Client: The target is a bacterial ChsH2 rubredoxin-like zinc ribbon domain-containing protein, and the binder is a nanobody.

Target: MNRSGPIRIPFRYAAGETGSRFLVALRDDQRILGSRCTTCERVQCPASSFCPHCGGATPETVDVQPEGNLVSWTEIPGRGVYGLVRLEGADTALLHRLLGPSTTWAIGLRVRARFAEERTGSVCDIEGFEAMEGGRP

Starting nanobody: EVQLVESGGGLVQPGGSLRLSCAASGGSIDLLIMGWFRQAPGKEREFVAAIIVLFGETAYADSVKGRFTISADNSKNTAYLQMNSLKPEDTAVYYCAKMDYFFPSDWGQGTLVTVSS

The predicted pose of the binder on its target:
Amino acid sequence: MNRSGPIRIPFRYAAGETGSRFLVALRDDQRILGSRCTTCERVQCPASSFCPHCGGATPETVDVQPEGNLVSWTEIPGRGVYGLVRLEGADTALLHRLLGPSTTWAIGLRVRARFAEERTGSVCDIEGFEAMEGGRP
Amino acid sequence: EVQLVESGGGLVQPGGSLRLSCAASGGSIDLLIMGWFRQAPGKEREFVAAIIVLFGETAYADSVKGRFTISADNSKNTAYLQMNSLKPEDTAVYYCAKMDYFFPSDWGQGTLVTVSS
């Protein structure tokens, strides 16, 4: 198995049904899915088979927007810039690569997903998040 | 390939405390979401807690919120679960997991926690 790259999860083994729906929607339709908890009604993104807020079931998938706000960010020397992004429609933040130099980023900055041109059914089908035009906090 | 080894389980009385450890090898946990899950006899494995290691952001199942604390120590490549105010219903095998965004993808062998008077 290749040791490089931040995400190396095999589609069929790690995702389960909910995760498979997320990865297929991302790969085929450039759609980002969340899941709604039947108990607390919060939406997790990425879609998950369990609610991290209350532990309840999350059988319903819902679309979230491919844009949102940067909640937090950091640079890892030699490995790039990473952030927590809360997408519109989601109640959780998504960890992903940020595209651009570390001088770009501020908490609250508007960001959008950049989708990879060639998609393989992994979270890297989002290449990363980039600052939106006019996205200063 | 990341390997996870849990430790710290045991027998404890109700109201007691235990700290579980999950040592990782074969890769750094700093870009990972680390989780704890548990499985009581005859039940499905259920979520307990998770941490986005890089940012220290945590999530908890309602049943453990306020009693359990997940943490990570990047210098030791280890995640922890501090369990306080333990109840008999916390009795389970506890599993550490590496989470690739959505789902646990690598599991430890599990460590048994028994809460009994």
């Amino acid at each position: 198995m290749n040791r490089s790259g931040p995400i190396r999860i095999p589609f069929r083994y790690a995702a389960g049904e909910t995760g498979s729906r997320f990865l297929v929607a991302l790969r085929d339709d450039q759609r980002i899915l969340g899941s709604r908890c039947t108990t607390c009604e919060r939406v997790q993104c990425p879609a998950s088979s369990f609610c991290p807020h209350c532990g309840g079931a999350t059988p319903e998938t819902v679309d979230v927007q491919p844009e949102g706000n940067l909640v937090s960010w950091t640079e890892i020397p030699g490995r790039g810039v990473y952030g927590l992004v809360r997408l519109e429609g989601a109640d959780t933040a998504l960890l992903h690569r940020l595209l651009g130099p570390s001088t770009t980023w501020a908490i609250g900055l508007r960001v959008r997903a950049r989708f990879a041109e060639e998609r393989t059914g992994s979270v890297c089908d989002i290449e990363g998040f980039e600052a939106m035009e006019g996205g200063r906090p | 390939e990341v390997q996870l080894v849990e430790s710290g389980g045991g027998l404890v009385q109700p109201g007691g405390s235990l700290r579980l450890s999950c040592a990782a090898s074969g890769g750094s946990i700093d870009l990972l979401i680390m989780g704890w899950f548990r499985q009581a006899p005859g039940k499905e494995r259920e979520f307990v807690a998770a941490i986005i290691v890089l940012f220290g952001e945590t999530a908890y199942a309602d049943s453990v919120k306020g009693r359990f604390t997940i943490s990570a120590d990047n210098s030791k490549n280890t995640a922890y679960l501090q369990m306080n105010s333990l109840k008999p219903e916390d009795t389970a095998v506890y599993y550490c997991a590496k989470m690739d965004y959505f789902f646990p993808s690598d599991w430890g062998q599990g460590t048994l926690v028994t809460v009994s008077s």

How does it sit?

Consultant: All structures and binding effects here are predictions, not measurements. Numbering is sequential along each chain, without an antibody scheme.

The nanobody's CDR1 and CDR2 cover target strands, with Phe55 in a broad patch around the target's Trp73 and Leu84. Framework residues Phe37 and Phe47 meet the target's Phe50 loop, while CDR3 reaches the target's Pro46, Gly19 and Val123.

Client: What happens with L31F and D100G together?

Consultant: Leu31 in CDR1 rests against the target's Ile76, Arg79 and Tyr82; Asp100 in CDR3 has no consistent partner. The mutant scores far below the start and has no reliable pose. The ring may crowd its site, or glycine may loosen CDR3, but the effects cannot be separated.

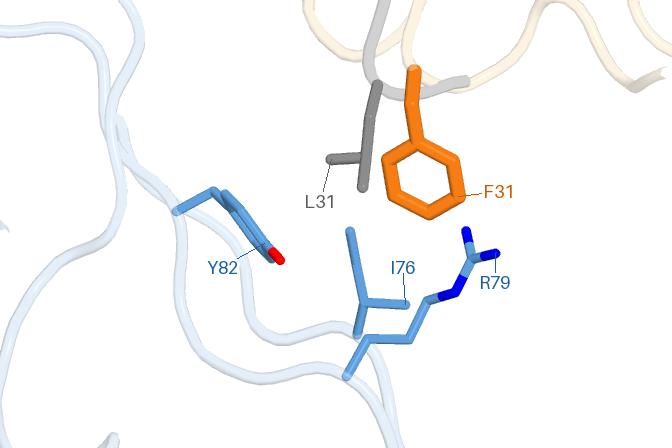
L31F near target Ile76, Arg79 and Tyr82, with the old side chain gray, the new one orange and target residues blue. Throughout, dashed lines are the polar contacts of just the one model drawn; the discussion ignores those that don't recur across predictions.

Client: And F55K?

Consultant: Phe55 lies against the target's Ser72, Trp73, Thr74, Gly83, Leu84 and Leu95. This mutant is predicted to bind far more weakly than the start, and its placement is uncertain. A charged, flexible lysine probably cannot replace a flat ring on this partly hydrophobic patch.

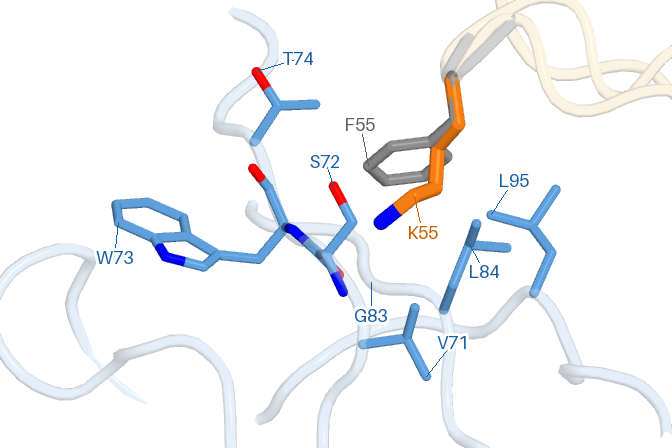
F55K, laid onto the earlier design's pose, near target Trp73, Leu84 and Leu95.

Client: What about F102W in CDR3?

Consultant: Phe102 packs against the target's Pro46. Tryptophan is favored by the calculation, giving the best design so far. It only grazes target Pro46 and Ala93, and the binder's Tyr101 loses a hydrogen bond to the target's Leu95 backbone, so the contacts do not explain the gain.

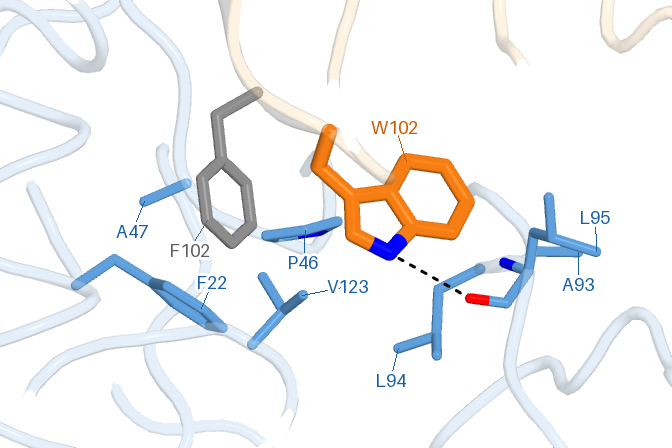
F102W near target Pro46 and Ala93.

Client: Suppose we add L31Y and F55S.

Consultant: Leu31 covers the target's Ile76, Arg79 and Tyr82, and Phe55 the patch around target Trp73. The pair is predicted to be very harmful, leaving no dependable pose. Small, polar serine would leave that patch uncovered, though the tyrosine may share the blame.

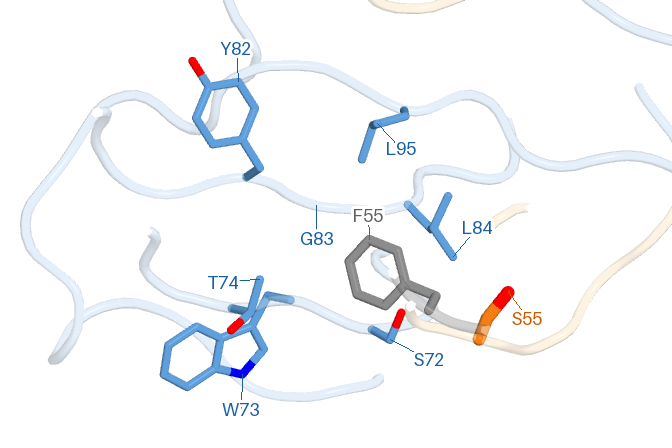
F55S near target Trp73, Leu84 and Leu95.

Client: How do D100E and F103I fare in CDR3?

Consultant: Asp100 has no regular contact, while Phe103 lies on the target's helical Ala15, Gly19, Phe22 and Leu23. The mutant is superior by the score, so both substitutions stay. Glu100 brushes target Val123, and Ile103 keeps those helical partners except Gly19. The binder's Met99 gains target Phe50, and its Tyr101 gains target His96. A more compact hydrophobe may help the loop settle, but this pair alone cannot assign credit.

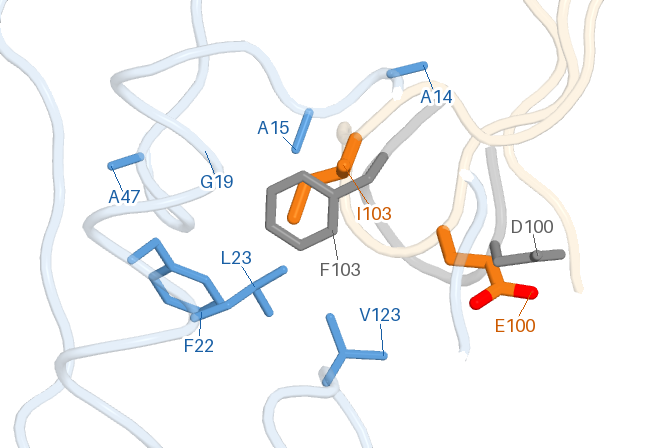
F103I and D100E near target Ala15, Phe22, Leu23 and Val123.

Client: And L31I with F55L?

Consultant: Leu31 meets the target's Ile76, Arg79 and Tyr82, and Phe55 spans target Ser72 to Leu95 across neighboring strands. The mutant scores far below the best design so far, with no trustworthy pose. Both replacements are hydrophobic, so shape probably matters at one or both sites.

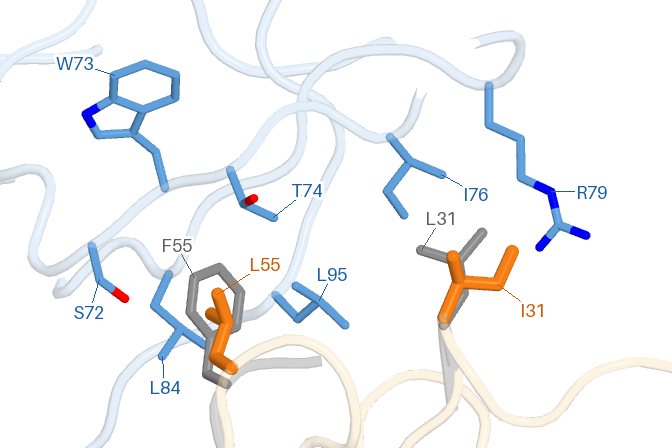
F55L and L31I near target Trp73, Ile76, Arg79 and Leu84.

Client: What do Y101W and S105T do in CDR3?

Consultant: Tyr101 contacts the target's Pro46, Leu94, His96 and Val123, while Ser105 skims target Ala14. The pair is predicted to be harmless but no improvement, and is not kept. Trp101 adds target Phe22 and Ile126 and a hydrogen bond to the target's Leu95 backbone; Thr105 still skims Ala14. Fitting the larger ring may cost what its contacts earn.

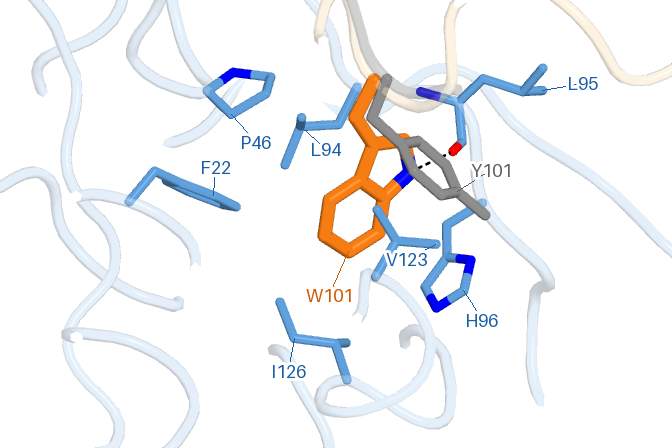
Y101W near target Phe22, Pro46, Leu95 and Ile126.

Client: What about Y101G?

Consultant: That removes the ring touching target Pro46, Leu94, His96 and Val123. The mutant is predicted to bind more tightly and becomes the best design so far. Gly101 hardly reaches target Pro46 and Leu94, but the binder's Trp102 and Ile103 now both pack against Pro46. Extra room or backbone freedom probably lets these neighbors seat better.

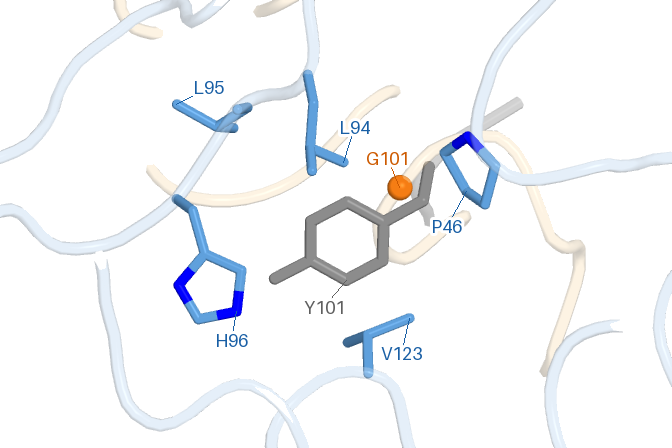
Y101G near target Pro46, Leu94, His96 and Val123.

Client: And I33T with S105T?

Consultant: Neither Ile33 in CDR1 nor Ser105 holds a steady target contact at this point. The mutant scores above the best design so far, and both substitutions carry forward. Thr33 remains out of steady contact, Thr105 lightly touches target Ala14, and the binder's Trp102 loses its packing on target Pro46. These contacts offer no clear explanation.

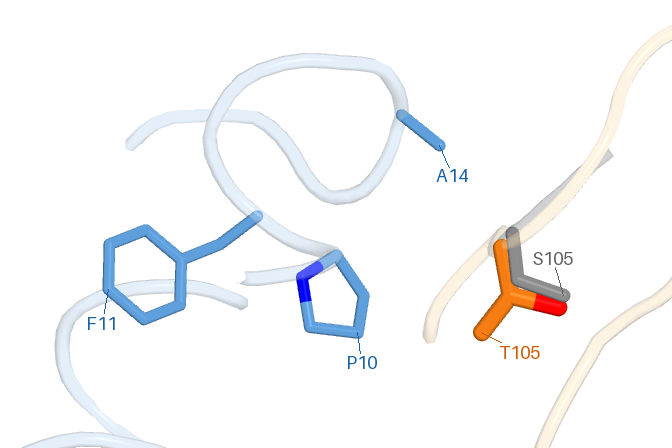
S105T near target Pro10, Phe11 and Ala14.

Client: How does P104F do?

Consultant: Pro104 in CDR3 makes a backbone-to-backbone hydrogen bond with the target's Ala15. The substitution is disfavored by the calculation and dropped. Phe104 reaches target Phe50, but that bond disappears, as does the packing of the binder's Trp107 on target Ala14. Proline's rigidity probably keeps this stretch aligned with the helix.

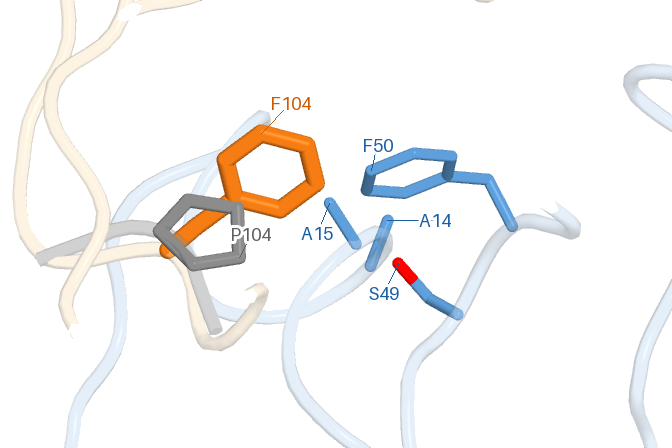
P104F near target Ala14, Ala15 and Phe50.

Client: And G101W?

Consultant: Gly101 only brushes the target's Pro46. The mutant is inferior by the score, so glycine stays. Trp101 packs against target Phe22, Pro46, Leu94, Leu95, His96 and Val123 and hydrogen-bonds to the Leu95 backbone. However, the binder's Ile103 loses target Gly19, and its Pro104 loses the bond to target Ala15. As with tyrosine, a bulky ring seems to gain contacts at its neighbors' expense.

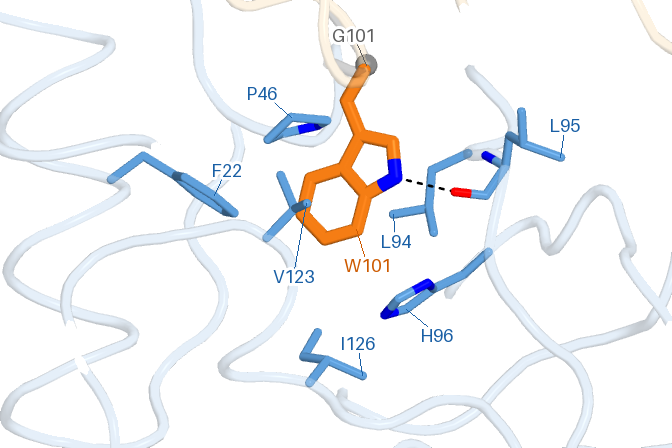
G101W near target Phe22, Pro46, Leu95 and Val123.

Client: What about I52M in CDR2?

Consultant: Ile52 sits against the target's Leu84 and Leu95. Methionine is predicted to be harmful and is not adopted. It makes only glancing contact with target Leu84 and Ala93, suggesting that a branched side chain fits the leucine pair better than a flexible, linear one.

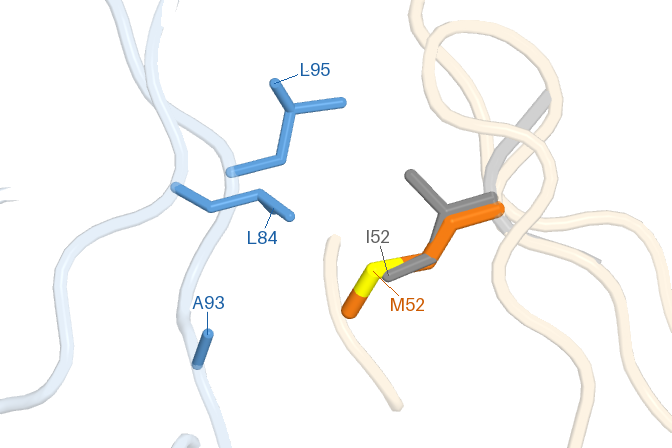
I52M near target Leu84, Ala93 and Leu95.

Client: And D30I in CDR1?

Consultant: Asp30 forms a salt bridge with the target's Arg79. The mutant scores about level with the best design so far, so aspartate remains. Ile30 just grazes Arg79, and the binder's Leu31 loses that partner too. The bridge may contribute little, as is common when water competes for both charges.

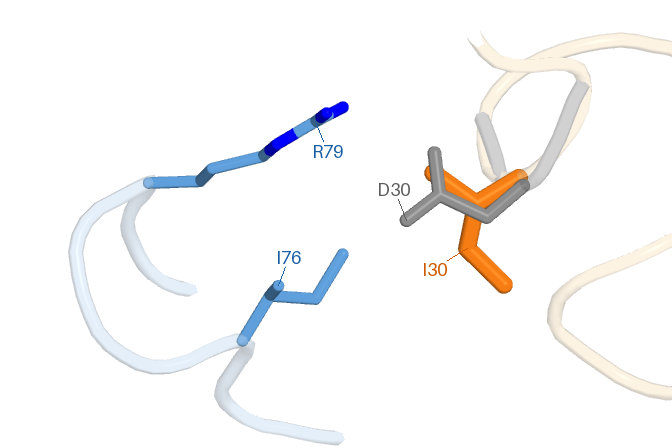
D30I near target Ile76 and Arg79.

Client: How about L31M with A59I?

Consultant: Leu31 touches target Ile76, Arg79 and Tyr82, and Ala59 in CDR2 touches target Pro52. The mutant is predicted to bind far more weakly and is set aside. Met31 keeps Ile76 and Tyr82, Ile59 keeps Pro52, and the binder's Trp102 regains target Pro46. Crowding at position 59 or a poorer fit at 31 is possible, but these modest shifts do not explain so large a drop.

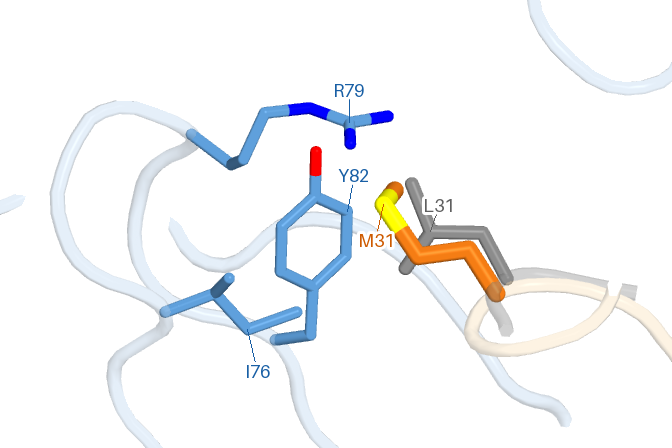
L31M near target Ile76, Arg79 and Tyr82.

Client: What if E100D restores the original aspartate?

Consultant: Glu100 now packs against the target's Val123. The reversal is neutral by the score, and glutamate stays. Asp100 makes the same contact, so side-chain length seems unimportant here. This hints that F103I drives the earlier paired gain, although the surrounding loop now differs.

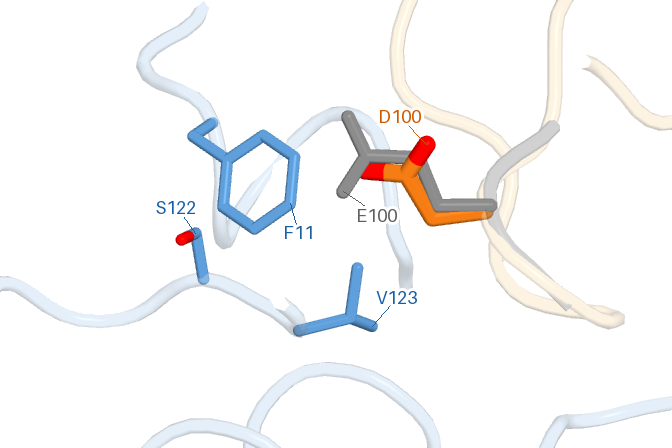
E100D near target Phe11, Ser122 and Val123.

Client: And L32S with E57V?

Consultant: Leu32 in CDR1 has no lasting target contact, and Glu57 in CDR2 skims the target's Leu84. The pair is predicted to be helpful and is kept. Ser32 has no lasting contact either, and Val57 still only skims Leu84. Removing a charge beside that leucine could help, but the contacts reveal little and neither substitution is isolated.

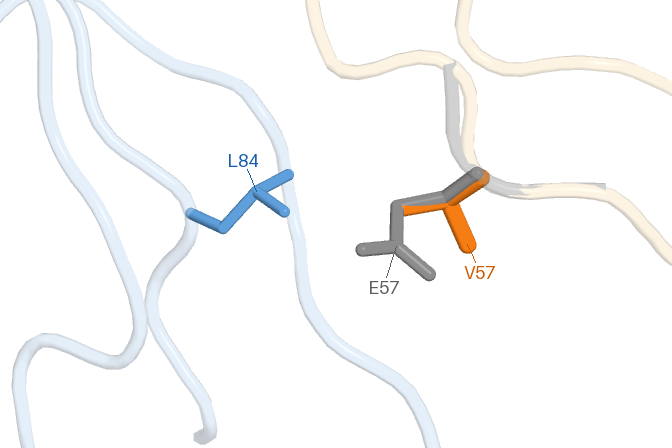
E57V near target Leu84.

Client: Which design comes out best overall?

Consultant: That mutant, which scores far above the start and has a confidently predicted interface. It carries L32S, I33T, E57V, D100E, Y101G, F102W, F103I and S105T.

Final nanobody: EVQLVESGGGLVQPGGSLRLSCAASGGSIDLSTMGWFRQAPGKEREFVAAIIVLFGVTAYADSVKGRFTISADNSKNTAYLQMNSLKPEDTAVYYCAKMEGWIPTDWGQGTLVTVSS

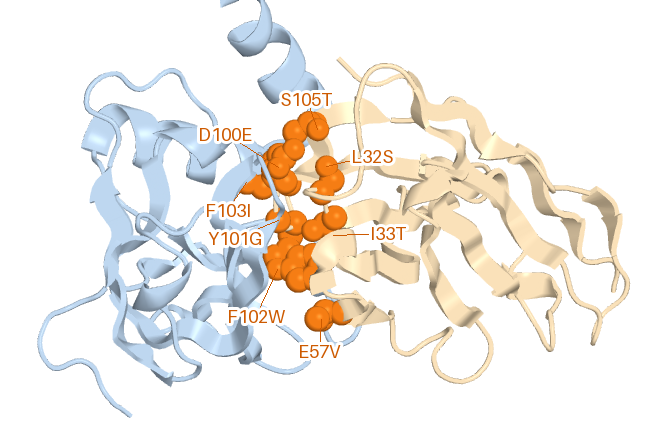
The final complex, with the target pale blue, the binder pale orange and side chains that differ from the start as orange spheres.

Client: So what does this target want from a binder?

Consultant: The predictions favor shaped hydrophobic side chains on the target's strands: binder Phe55 against Trp73 and its neighbors, and branched Ile52 against Leu84 and Leu95. Every mutant changing binder Leu31 scores far lower, though always with a second substitution, so keeping leucine is a precaution. The binder's Phe37, Phe47 and Ala59 cover the target's Phe50 and Pro52, but none is varied alone.

In CDR3, the calculation favors glycine at 101, tryptophan at 102, probably a compact hydrophobe at 103, and proline at 104. In the final model, Trp102 packs against target Gln44, Phe50, Pro52 and Thr92 and hydrogen-bonds to Thr92, while Ile103 and Pro104 engage the helical surface around target Ala15. Either acid suits binder position 100, and the Asp30 salt bridge appears optional.

The predictions argue against replacing the binder's Phe55, especially with lysine, and against methionine at 52 or aromatic bulk at 101 or 104, even where that bulk adds contacts.